# Fitting a nanobody to a cysteine desulfurase

The surface this nanobody covers on its target, a cysteine desulfurase or one domain of it, spans helices, strands and an exposed loop. It mixes greasy side chains with charged ones and with backbone groups free to form hydrogen bonds. Every structure and every effect on binding here is computed, based on how a structure prediction model judges the interface, and none is measured.

Target sequence: MEFTKTVQISGDKDKYTISPEIKKYALLDLGFEQTNRGNFEYLGSLDTDNPFKPVARLRILINSDLDGFKMETLSGNGLRKINIFNHQRAAEFIQQYHYILDEMVARQIFTK

Starting nanobody: EVQLVESGGGVVQPGGSLRLSCAASGFSIFYVTMSWVRQAPGKGPEWVSSIFRLSGIIMYADSVKGRFTISRDNSKNTLYLQMNSLRPEDTALYYCAKDGGGGGWFYRSSQGTLVTVSS

Predicted starting complex, target first:
């Protein structure tokens, strides 16, 4: 998957665009980790029933230049893509997904 | 750089109390789900408690409900575990864990703090 400026995952009404105001310190503050290649990765639980062994996770990878990103929703072990919008527990996972993304918009990581 | 430093462990008698601390740096604990995990001698890691990012929704393993209290102080970027009514089976190395990043529910820079409950 290539880095793009705007991402809309399958099933989501909202598109997210990397903000021109994005800052490295905000990414780190939000819990992104810098990878060996200098990219920034967020990998967080969407599952409030068992956040230590979640059923679903959100992965966001922002490139080192802060001008492109990838986003996907994954199984709990992170090995497979899943569609949270067509899932038995969709309402719960979608709520957490939007909560996380809304905060990243408020922190000027993305615009929508 | 992400760092987690645990403290507050020690030796206590059954029924005693301890308060563990986890000082975090390199990220804000408010924006990340944080957990306490313990590992008893000869056993694998056991999840103890979590406090969920932003909302502060709190969850406990059944074995510690009513005895342990997780909390955070965002101004000090520090996670806490108040442990009351301690039992010998609570003896373990306790460490805090950050959700997200390259290692899953991860505690890469954490060394833990040892809690020993014995008569």
């Amino acid at each position: 998957m290539e880095f793009t400026k705007t991402v809309q995952i399958s099933g989501d009404k909202d598109k997210y665009t990397i903000s021109p105001e994005i800052k490295k310190y905000a990414l780190l503050d939000l819990g992104f980790e810098q990878t060996n290649r200098g990219n920034f990765e967020y990998l967080g639980s969407l599952d409030t029933d068992n956040p230590f062994k979640p059923v679903a996770r959100l992965r966001i990878l922002i490139n080192s230049d802060l001008d492109g990103f990838k986003m996907e929703t994954l199984s709990g072990n992170g090995l497979r893509k899943i569609n949270i919008f067509n899932h038995q527990r969709a309402a719960e996972f979608i709520q957490q997904y939007h909560y996380i993304l809304d905060e990243m918009v408020a922190r000027q990581i993305f615009t929508k | 750089e992400v760092q987690l430093v645990e403290s507050g462990g020690g030796v206590v008698q059954p029924g005693g109390s301890l308060r563990l601390s986890c000082a975090a740096s390199g990220f804000s604990i408010f924006y990340v789900t944080m957990s306490w995990v313990r590992q008893a001698p000869g056993k694998g890691p056991e999840w103890v408690s979590s406090i969920f990012r932003l909302s502060g929704i709190i969850m406990y393993a059944d074995s510690v409900k009513g005895r342990f209290t997780i909390s955070r102080d965002n101004s000090k970027n520090t996670l806490y575990l108040q442990m009351n009514s301690l039992r010998p089976e609570d003896t373990a190395l306790y460490y805090c864990a950050k959700d997200g990043g390259g290692g899953g529910w991860f505690y890469r820079s954490s060394q833990g703090t040892l809690v020993t409950v014995s008569s």

Residues are numbered sequentially along each chain, without an antibody numbering scheme. Each variant is made from the best design so far, called the parent, and compared with it. All edits are in the binder, whose three binding loops are CDR1, CDR2 and CDR3.

## Met59Glu

Problem: How does Met59Glu change binding to the target?

Solution: It is predicted to erode binding severely, so the parent stays. Met59, just past CDR2, rests against Thr48, Asp49 and Pro51 of the target's loop. With glutamate, no reliable bound pose emerges, perhaps because a negative charge sits poorly beside the target's Asp49.

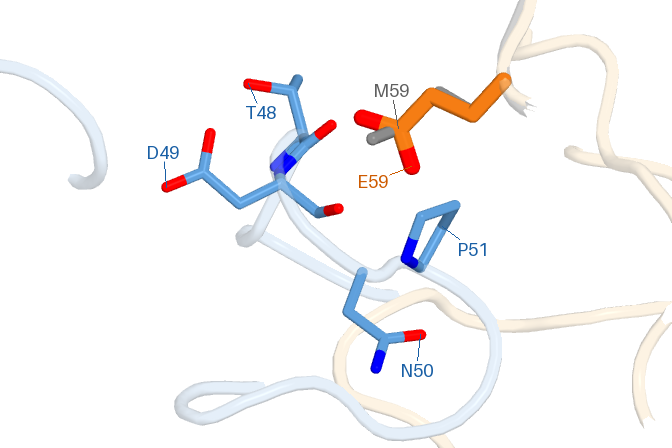
Met59Glu laid onto the parent's pose, with the old side chain gray, the new one orange and target Thr48, Asp49, Asn50 and Pro51 blue. These views use one predicted model apiece and draw its polar contacts as dashes; only those that persist from model to model count as bonds in the text.

## Gly100Thr

Problem: Should you expect Gly100Thr to boost binding?

Solution: No, expect a decline, and the edit is dropped. Gly100 in CDR3 makes a backbone-to-backbone hydrogen bond with target Leu43, whereas the threonine variant cannot be placed with confidence. A branched side chain may resist the backbone shape that this bond needs.

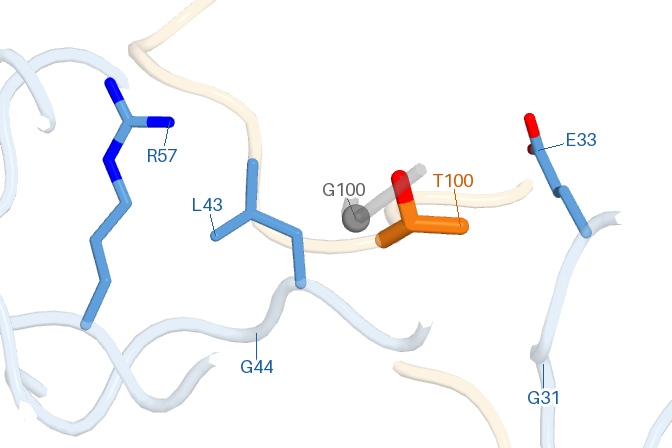
Gly100Thr with target Glu33, Leu43, Gly44 and Arg57.

## Gly104Ala

Problem: What's the likely effect of Gly104Ala?

Solution: Likely a gain in binding, and this variant becomes the parent. Both glycine and alanine only graze target Arg57, so the contacts do not explain the gain. Alanine may steady CDR3, which otherwise has five flexible glycines in a row.

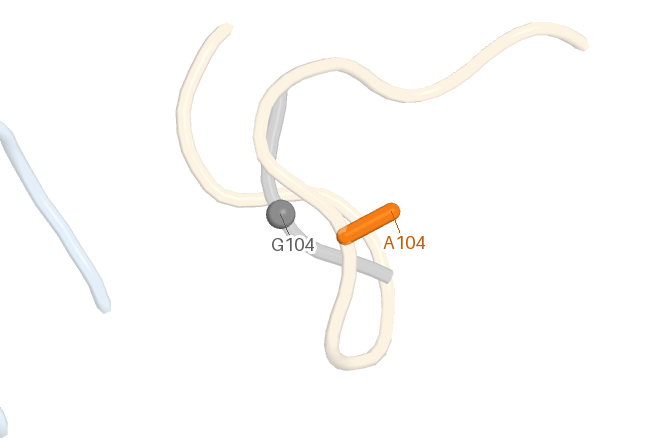
Gly104Ala, with no target residue near enough to draw.

## Tyr31Ile/Gly101Val

Problem: What impact does Tyr31Ile/Gly101Val have on binding strength?

Solution: Predicted binding strength falls sharply, and neither edit is kept. Tyr31 in CDR1 lies against target Leu30, Glu103 and Arg107 and hydrogen-bonds to that arginine, while Gly101 in CDR3 just brushes target Glu33. The variant has no dependable pose, and the two edits' effects cannot be separated here.

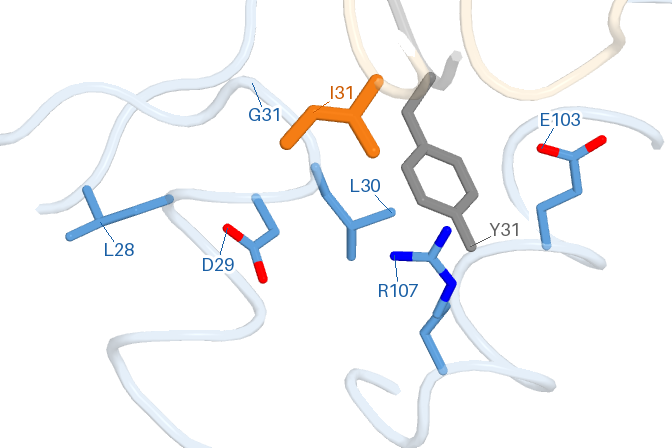
Tyr31Ile with target Leu30, Glu103, Arg107 and their neighbors.

## Asp99Gln

Problem: Does the Asp99Gln variant hold onto the target as well as the parent?

Solution: No, it is predicted to hold on far less well and is set aside. Asp99 in CDR3 forms a salt bridge with target Arg57 and a hydrogen bond to the backbone of target Ser45. Glutamine, longer and neutral, probably cannot reproduce this arrangement, and the pose becomes uncertain.

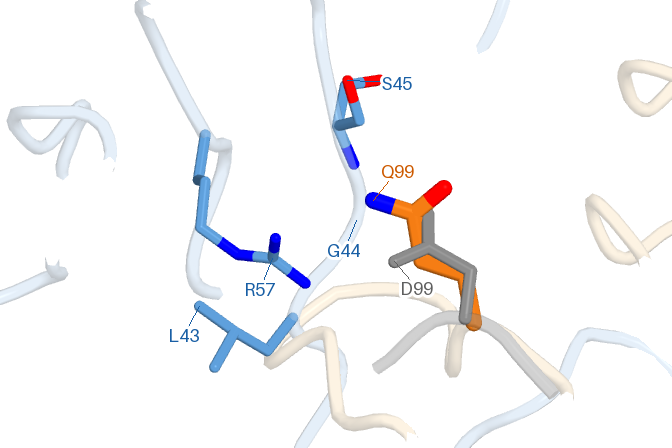
Asp99Gln laid onto the parent's pose, with target Leu43, Gly44, Ser45 and Arg57.

## Tyr31Val

Problem: How does Tyr31Val change binding?

Solution: It greatly erodes predicted binding, so tyrosine stays. No convincing complex replaces the one in which Tyr31 meets target Leu30, Glu103 and Arg107. This single edit shows that the position matters by itself. Valine is probably too short to span those residues, and it has no hydroxyl to offer the arginine.

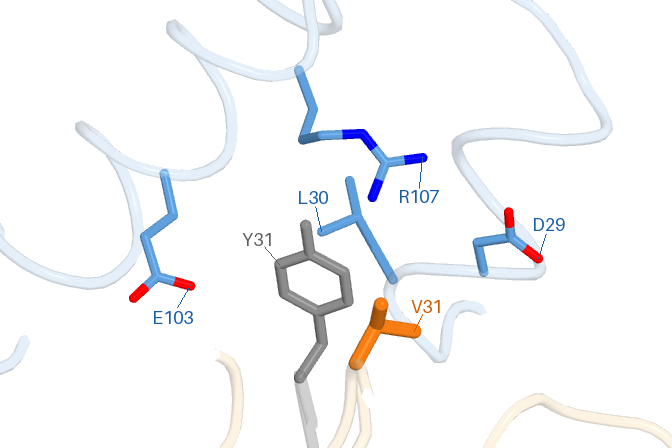
Tyr31Val with target Asp29, Leu30, Glu103 and Arg107.

## Asp99Thr

Problem: Is Asp99Thr likely to boost binding?

Solution: No, expect a steep decline, which leaves the parent in place. Threonine can form hydrogen bonds, as Asp99 does with target Ser45, yet the binder finds no clear pose. Like glutamine it lacks a charge to pair with target Arg57, suggesting that polarity alone is insufficient.

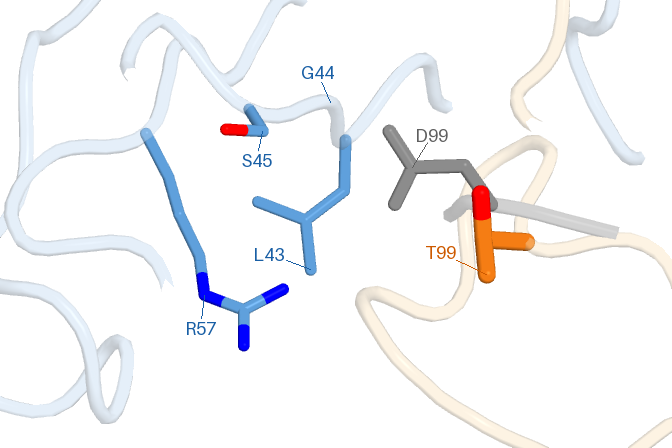
Asp99Thr with target Leu43, Gly44, Ser45 and Arg57.

## Tyr31Met/Phe52Thr

Problem: What is Tyr31Met/Phe52Thr likely to do?

Solution: A large loss in binding is likely, and both edits are dropped. Two aromatic rings go at once: Tyr31 from the target's helices, and the binder's Phe52, in CDR2, from target Thr48 and Gln96. The resulting pose is unreliable. Losing tyrosine could account for this, so the cost of Phe52Thr is unknown.

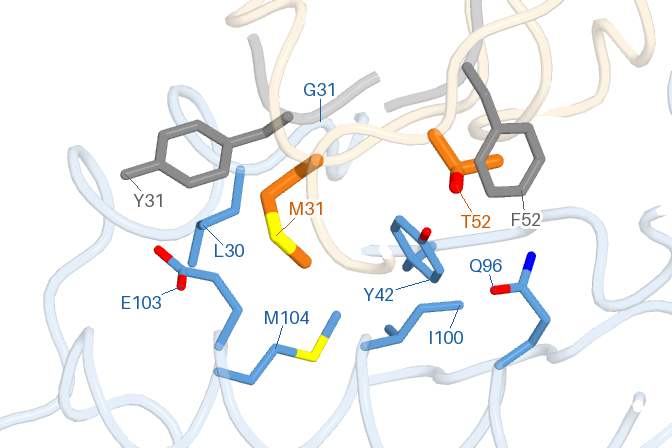
Tyr31Met/Phe52Thr with target residues including Leu30, Tyr42, Gln96, Ile100 and Glu103.

## Asp99Pro

Problem: How does Asp99Pro affect binding strength?

Solution: Computed binding strength decreases greatly, so aspartate remains. Proline's side chain can neither hydrogen-bond to target Ser45 nor pair with target Arg57, and no trustworthy pose appears. Its ring may also distort CDR3, though lost charge is what all three replacements share.

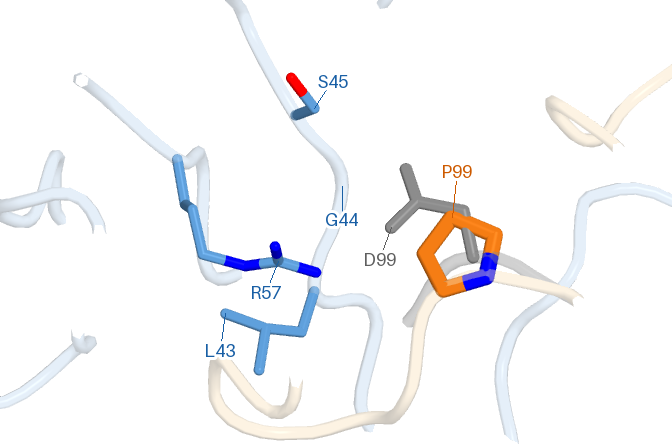
Asp99Pro laid onto the parent's pose, with target Leu43, Gly44, Ser45 and Arg57.

## Ile57Lys

Problem: Does the Ile57Lys variant grip the target as well as before?

Solution: Yes, and it is predicted to grip even better, so Lys57 joins Ala104 in the parent. Isoleucine at this CDR2 position has no consistent contact, whereas lysine lightly reaches target Thr48 and Asp49. Attraction to the aspartate is a plausible reason, although no salt bridge is seen.

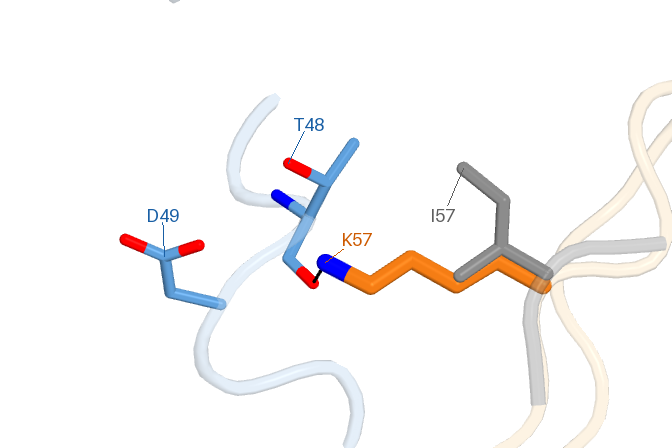
Ile57Lys with target Thr48 and Asp49.

## Met59Asp/Gly103Arg

Problem: How does Met59Asp/Gly103Arg change binding?

Solution: It erodes modelled binding and is not carried forward. Aspartate only skims target Asp49 and Pro51, where methionine sits snugly. In CDR3, Gly103's backbone hydrogen bond to target Glu41 gives way to arginine's faint contact with target Leu43, and binder Lys98 stops packing against target Gly31. Either edit could be responsible.

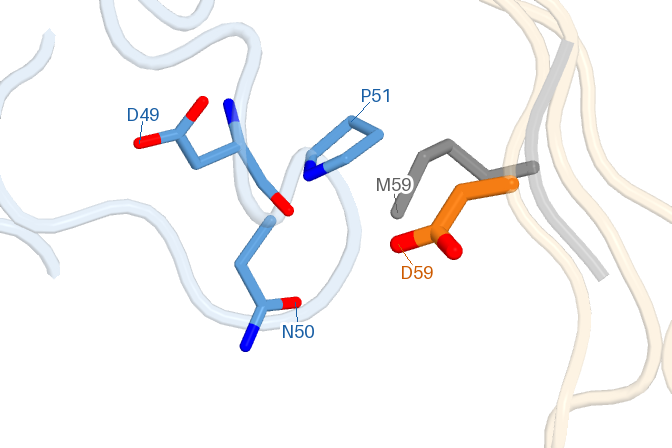
Met59Asp with target Asp49, Asn50 and Pro51.

## Arg53His

Problem: Should you expect a boost from Arg53His?

Solution: No, expect binding to decline, so the parent stands. Arg53 in CDR2 leans on target Ile100 and hydrogen-bonds to target Gln96 and the backbone of target Ser45. Histidine keeps the packing but makes neither bond, probably for lack of reach. Binder Lys98 also loses its packing against target Glu33.

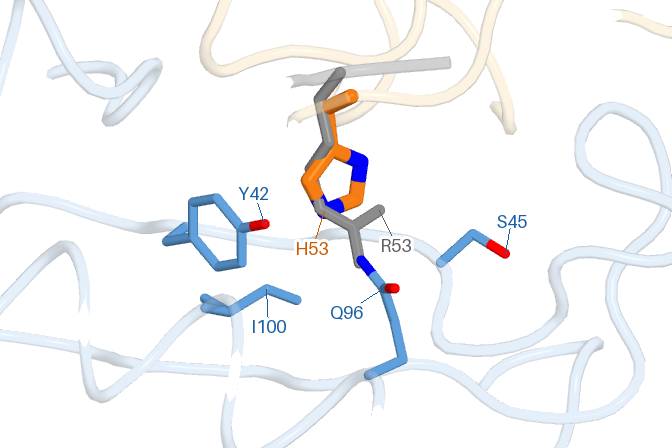
Arg53His with target Tyr42, Ser45, Gln96 and Ile100.

## Phe52Trp/Tyr107Arg

Problem: What's the likely effect of Phe52Trp/Tyr107Arg?

Solution: Likely a gain in binding, and both edits enter the parent. The binder's Phe52 contacts target Thr48 and Pro51, while the larger tryptophan covers target Ser45, Asp47, Thr48 and Gln96 and hydrogen-bonds to that glutamine. The gain comes even though binder Tyr31 and Leu54 lose packing against target Asp29 and Tyr99, respectively. Neither residue at CDR3 position 107 touches the target steadily, so tryptophan is the more visible change, but no variant isolates either edit.

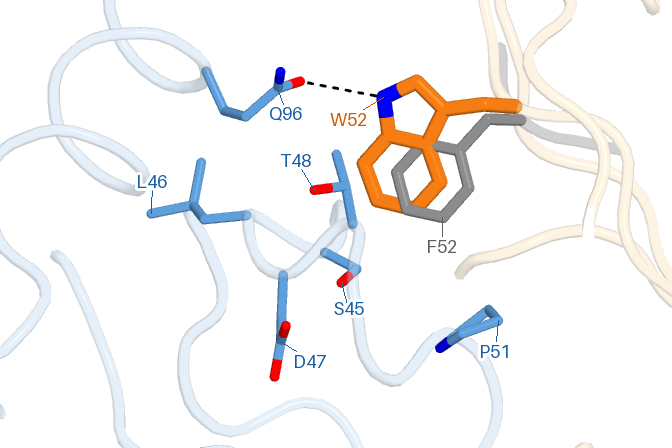
Phe52Trp with target Ser45, Asp47, Thr48, Pro51 and Gln96.

## Arg53Ser

Problem: What is the impact of Arg53Ser on binding strength?

Solution: Predicted binding strength drops steeply, and arginine is retained. Serine gives up the bonds to target Ser45 and Gln96 and the packing against target Ile100, merely grazing target Tyr99. Binder Trp52 also loses its hold on target Gln96, suggesting that Arg53 helps seat its neighbor. New contacts from binder Leu54 and Ser55 to target Tyr99, and from binder Lys57 to target Thr48, do not compensate.

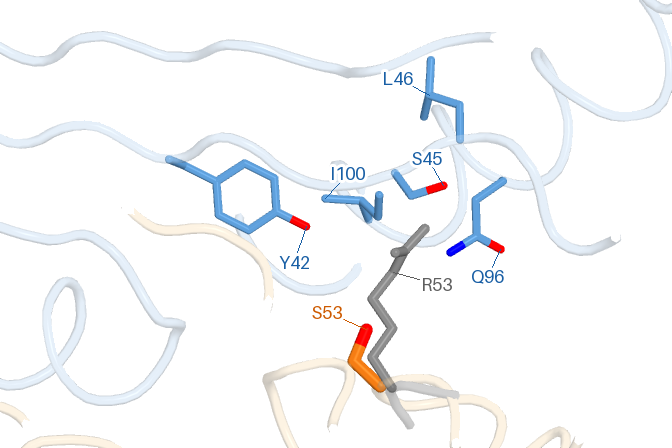
Arg53Ser with target Tyr42, Ser45, Leu46, Gln96 and Ile100.

## Lys57Ser

Problem: Does the Lys57Ser variant still hold on as well as the parent?

Solution: No, its predicted hold is much weaker, so lysine stays. Lys57 only brushes target Thr48, and serine has no lasting contact. So small a change hardly explains so large a loss. Longer-range attraction to the target's acidic loop would fit lysine's advantage over both serine and isoleucine.

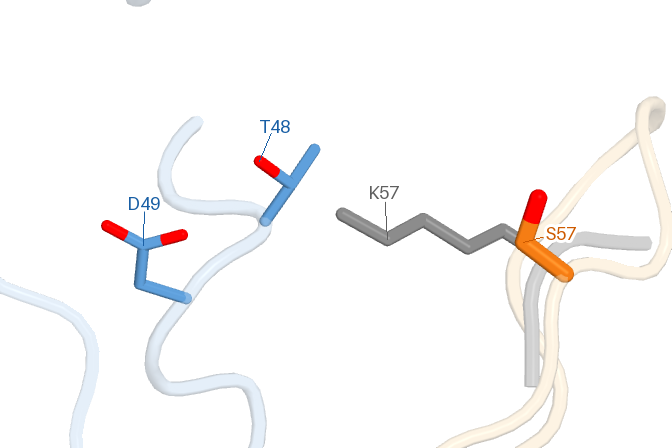
Lys57Ser with target Thr48 and Asp49.

## Gly102Ala

Problem: Briefly, how does Gly102Ala change binding?

Solution: It leaves predicted binding about as is, and the parent is unchanged. Glycine at this CDR3 position has no steady partner, while alanine meets target Glu33 and uses its backbone to hydrogen-bond to target Glu41. However, binder Trp105 loses its packing against the target's Phe52, which may offset those additions.

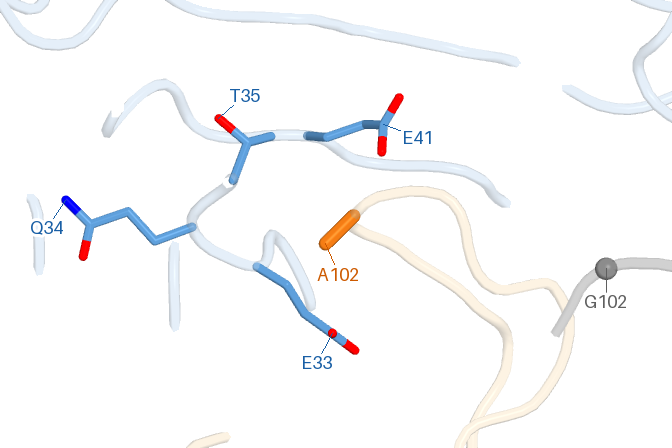
Gly102Ala, with the parent laid onto the variant's pose, beside target Glu33, Gln34, Thr35 and Glu41.

## Phe27His

Problem: Would you expect Phe27His to boost binding?

Solution: No, a decline is expected, and the edit is dropped. Either ring at this CDR1 position makes only glancing contact with target Leu28, Asp29 and Gly31. Elsewhere, binder Arg107 gains a salt bridge with target Glu33, while binder Met59 loses packing against target Asp49. These mixed changes give no clear explanation.

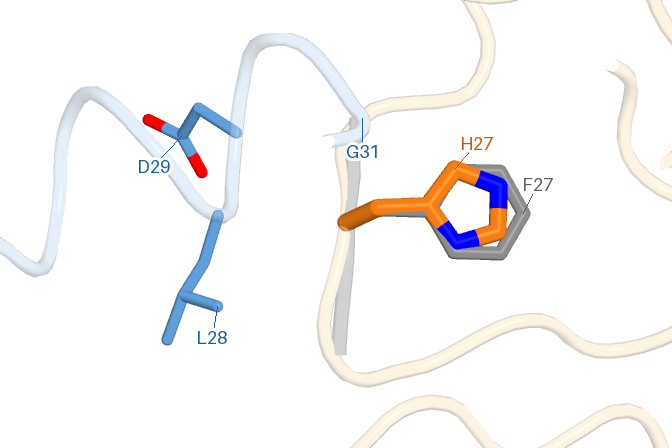
Phe27His with target Leu28, Asp29 and Gly31.

## Ser28Pro

Problem: What effect is Ser28Pro likely to have?

Solution: Likely a large loss in binding, so serine stays. Ser28 in CDR1 sits against target Asp29, and their backbones share a hydrogen bond. The proline variant has no well-defined pose, possibly because proline lacks a backbone amide hydrogen and restricts the loop's shape.

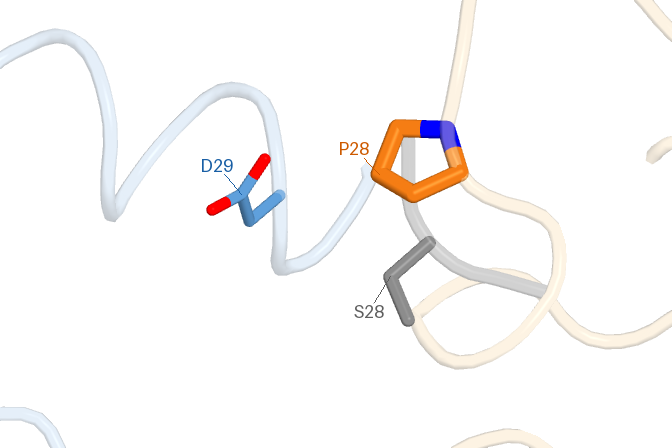
Ser28Pro with target Asp29.

## What this target wants from a binder

The best design overall carries Phe52Trp/Ile57Lys/Gly104Ala/Tyr107Arg. It is predicted to bind far better than the start, and its interface is modelled with confidence.

Final sequence: EVQLVESGGGVVQPGGSLRLSCAASGFSIFYVTMSWVRQAPGKGPEWVSSIWRLSGKIMYADSVKGRFTISRDNSKNTLYLQMNSLRPEDTALYYCAKDGGGGAWFRRSSQGTLVTVSS

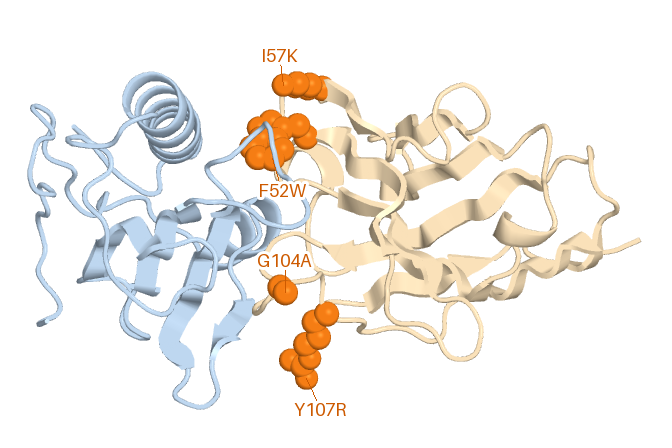
The whole final complex, with the target pale blue, the binder pale orange and the side chains that differ from the start as orange spheres.

The predictions favor an anchor in each binding loop. In CDR1 it is tyrosine at 31, spanning target Leu30, Glu103 and Arg107, with Ser28 bonding to the target's backbone nearby. In CDR2 it is arginine at 53, long enough to reach both Ser45 and Gln96 on the target, beside a large aromatic at 52, where tryptophan is favored in company with binder Arg107. In CDR3 it is aspartate at 99, which keeps its bond to target Ser45 in the final model, although the earlier salt bridge to target Arg57 is not seen there.

Around these anchors, the predictions prefer lysine at 57 and methionine at 59 facing the target's acidic loop, along with phenylalanine at 27, glycine at 100 and alanine at 104. Binder Trp47 and Trp105 cover the target's Phe52, and binder Lys98 pairs with target Glu33, but no variant tests them.

The changes to avoid, by these predictions, are smaller side chains at 31 or 53, neutral ones at 57 or 99, an acid at 59 and proline at 28.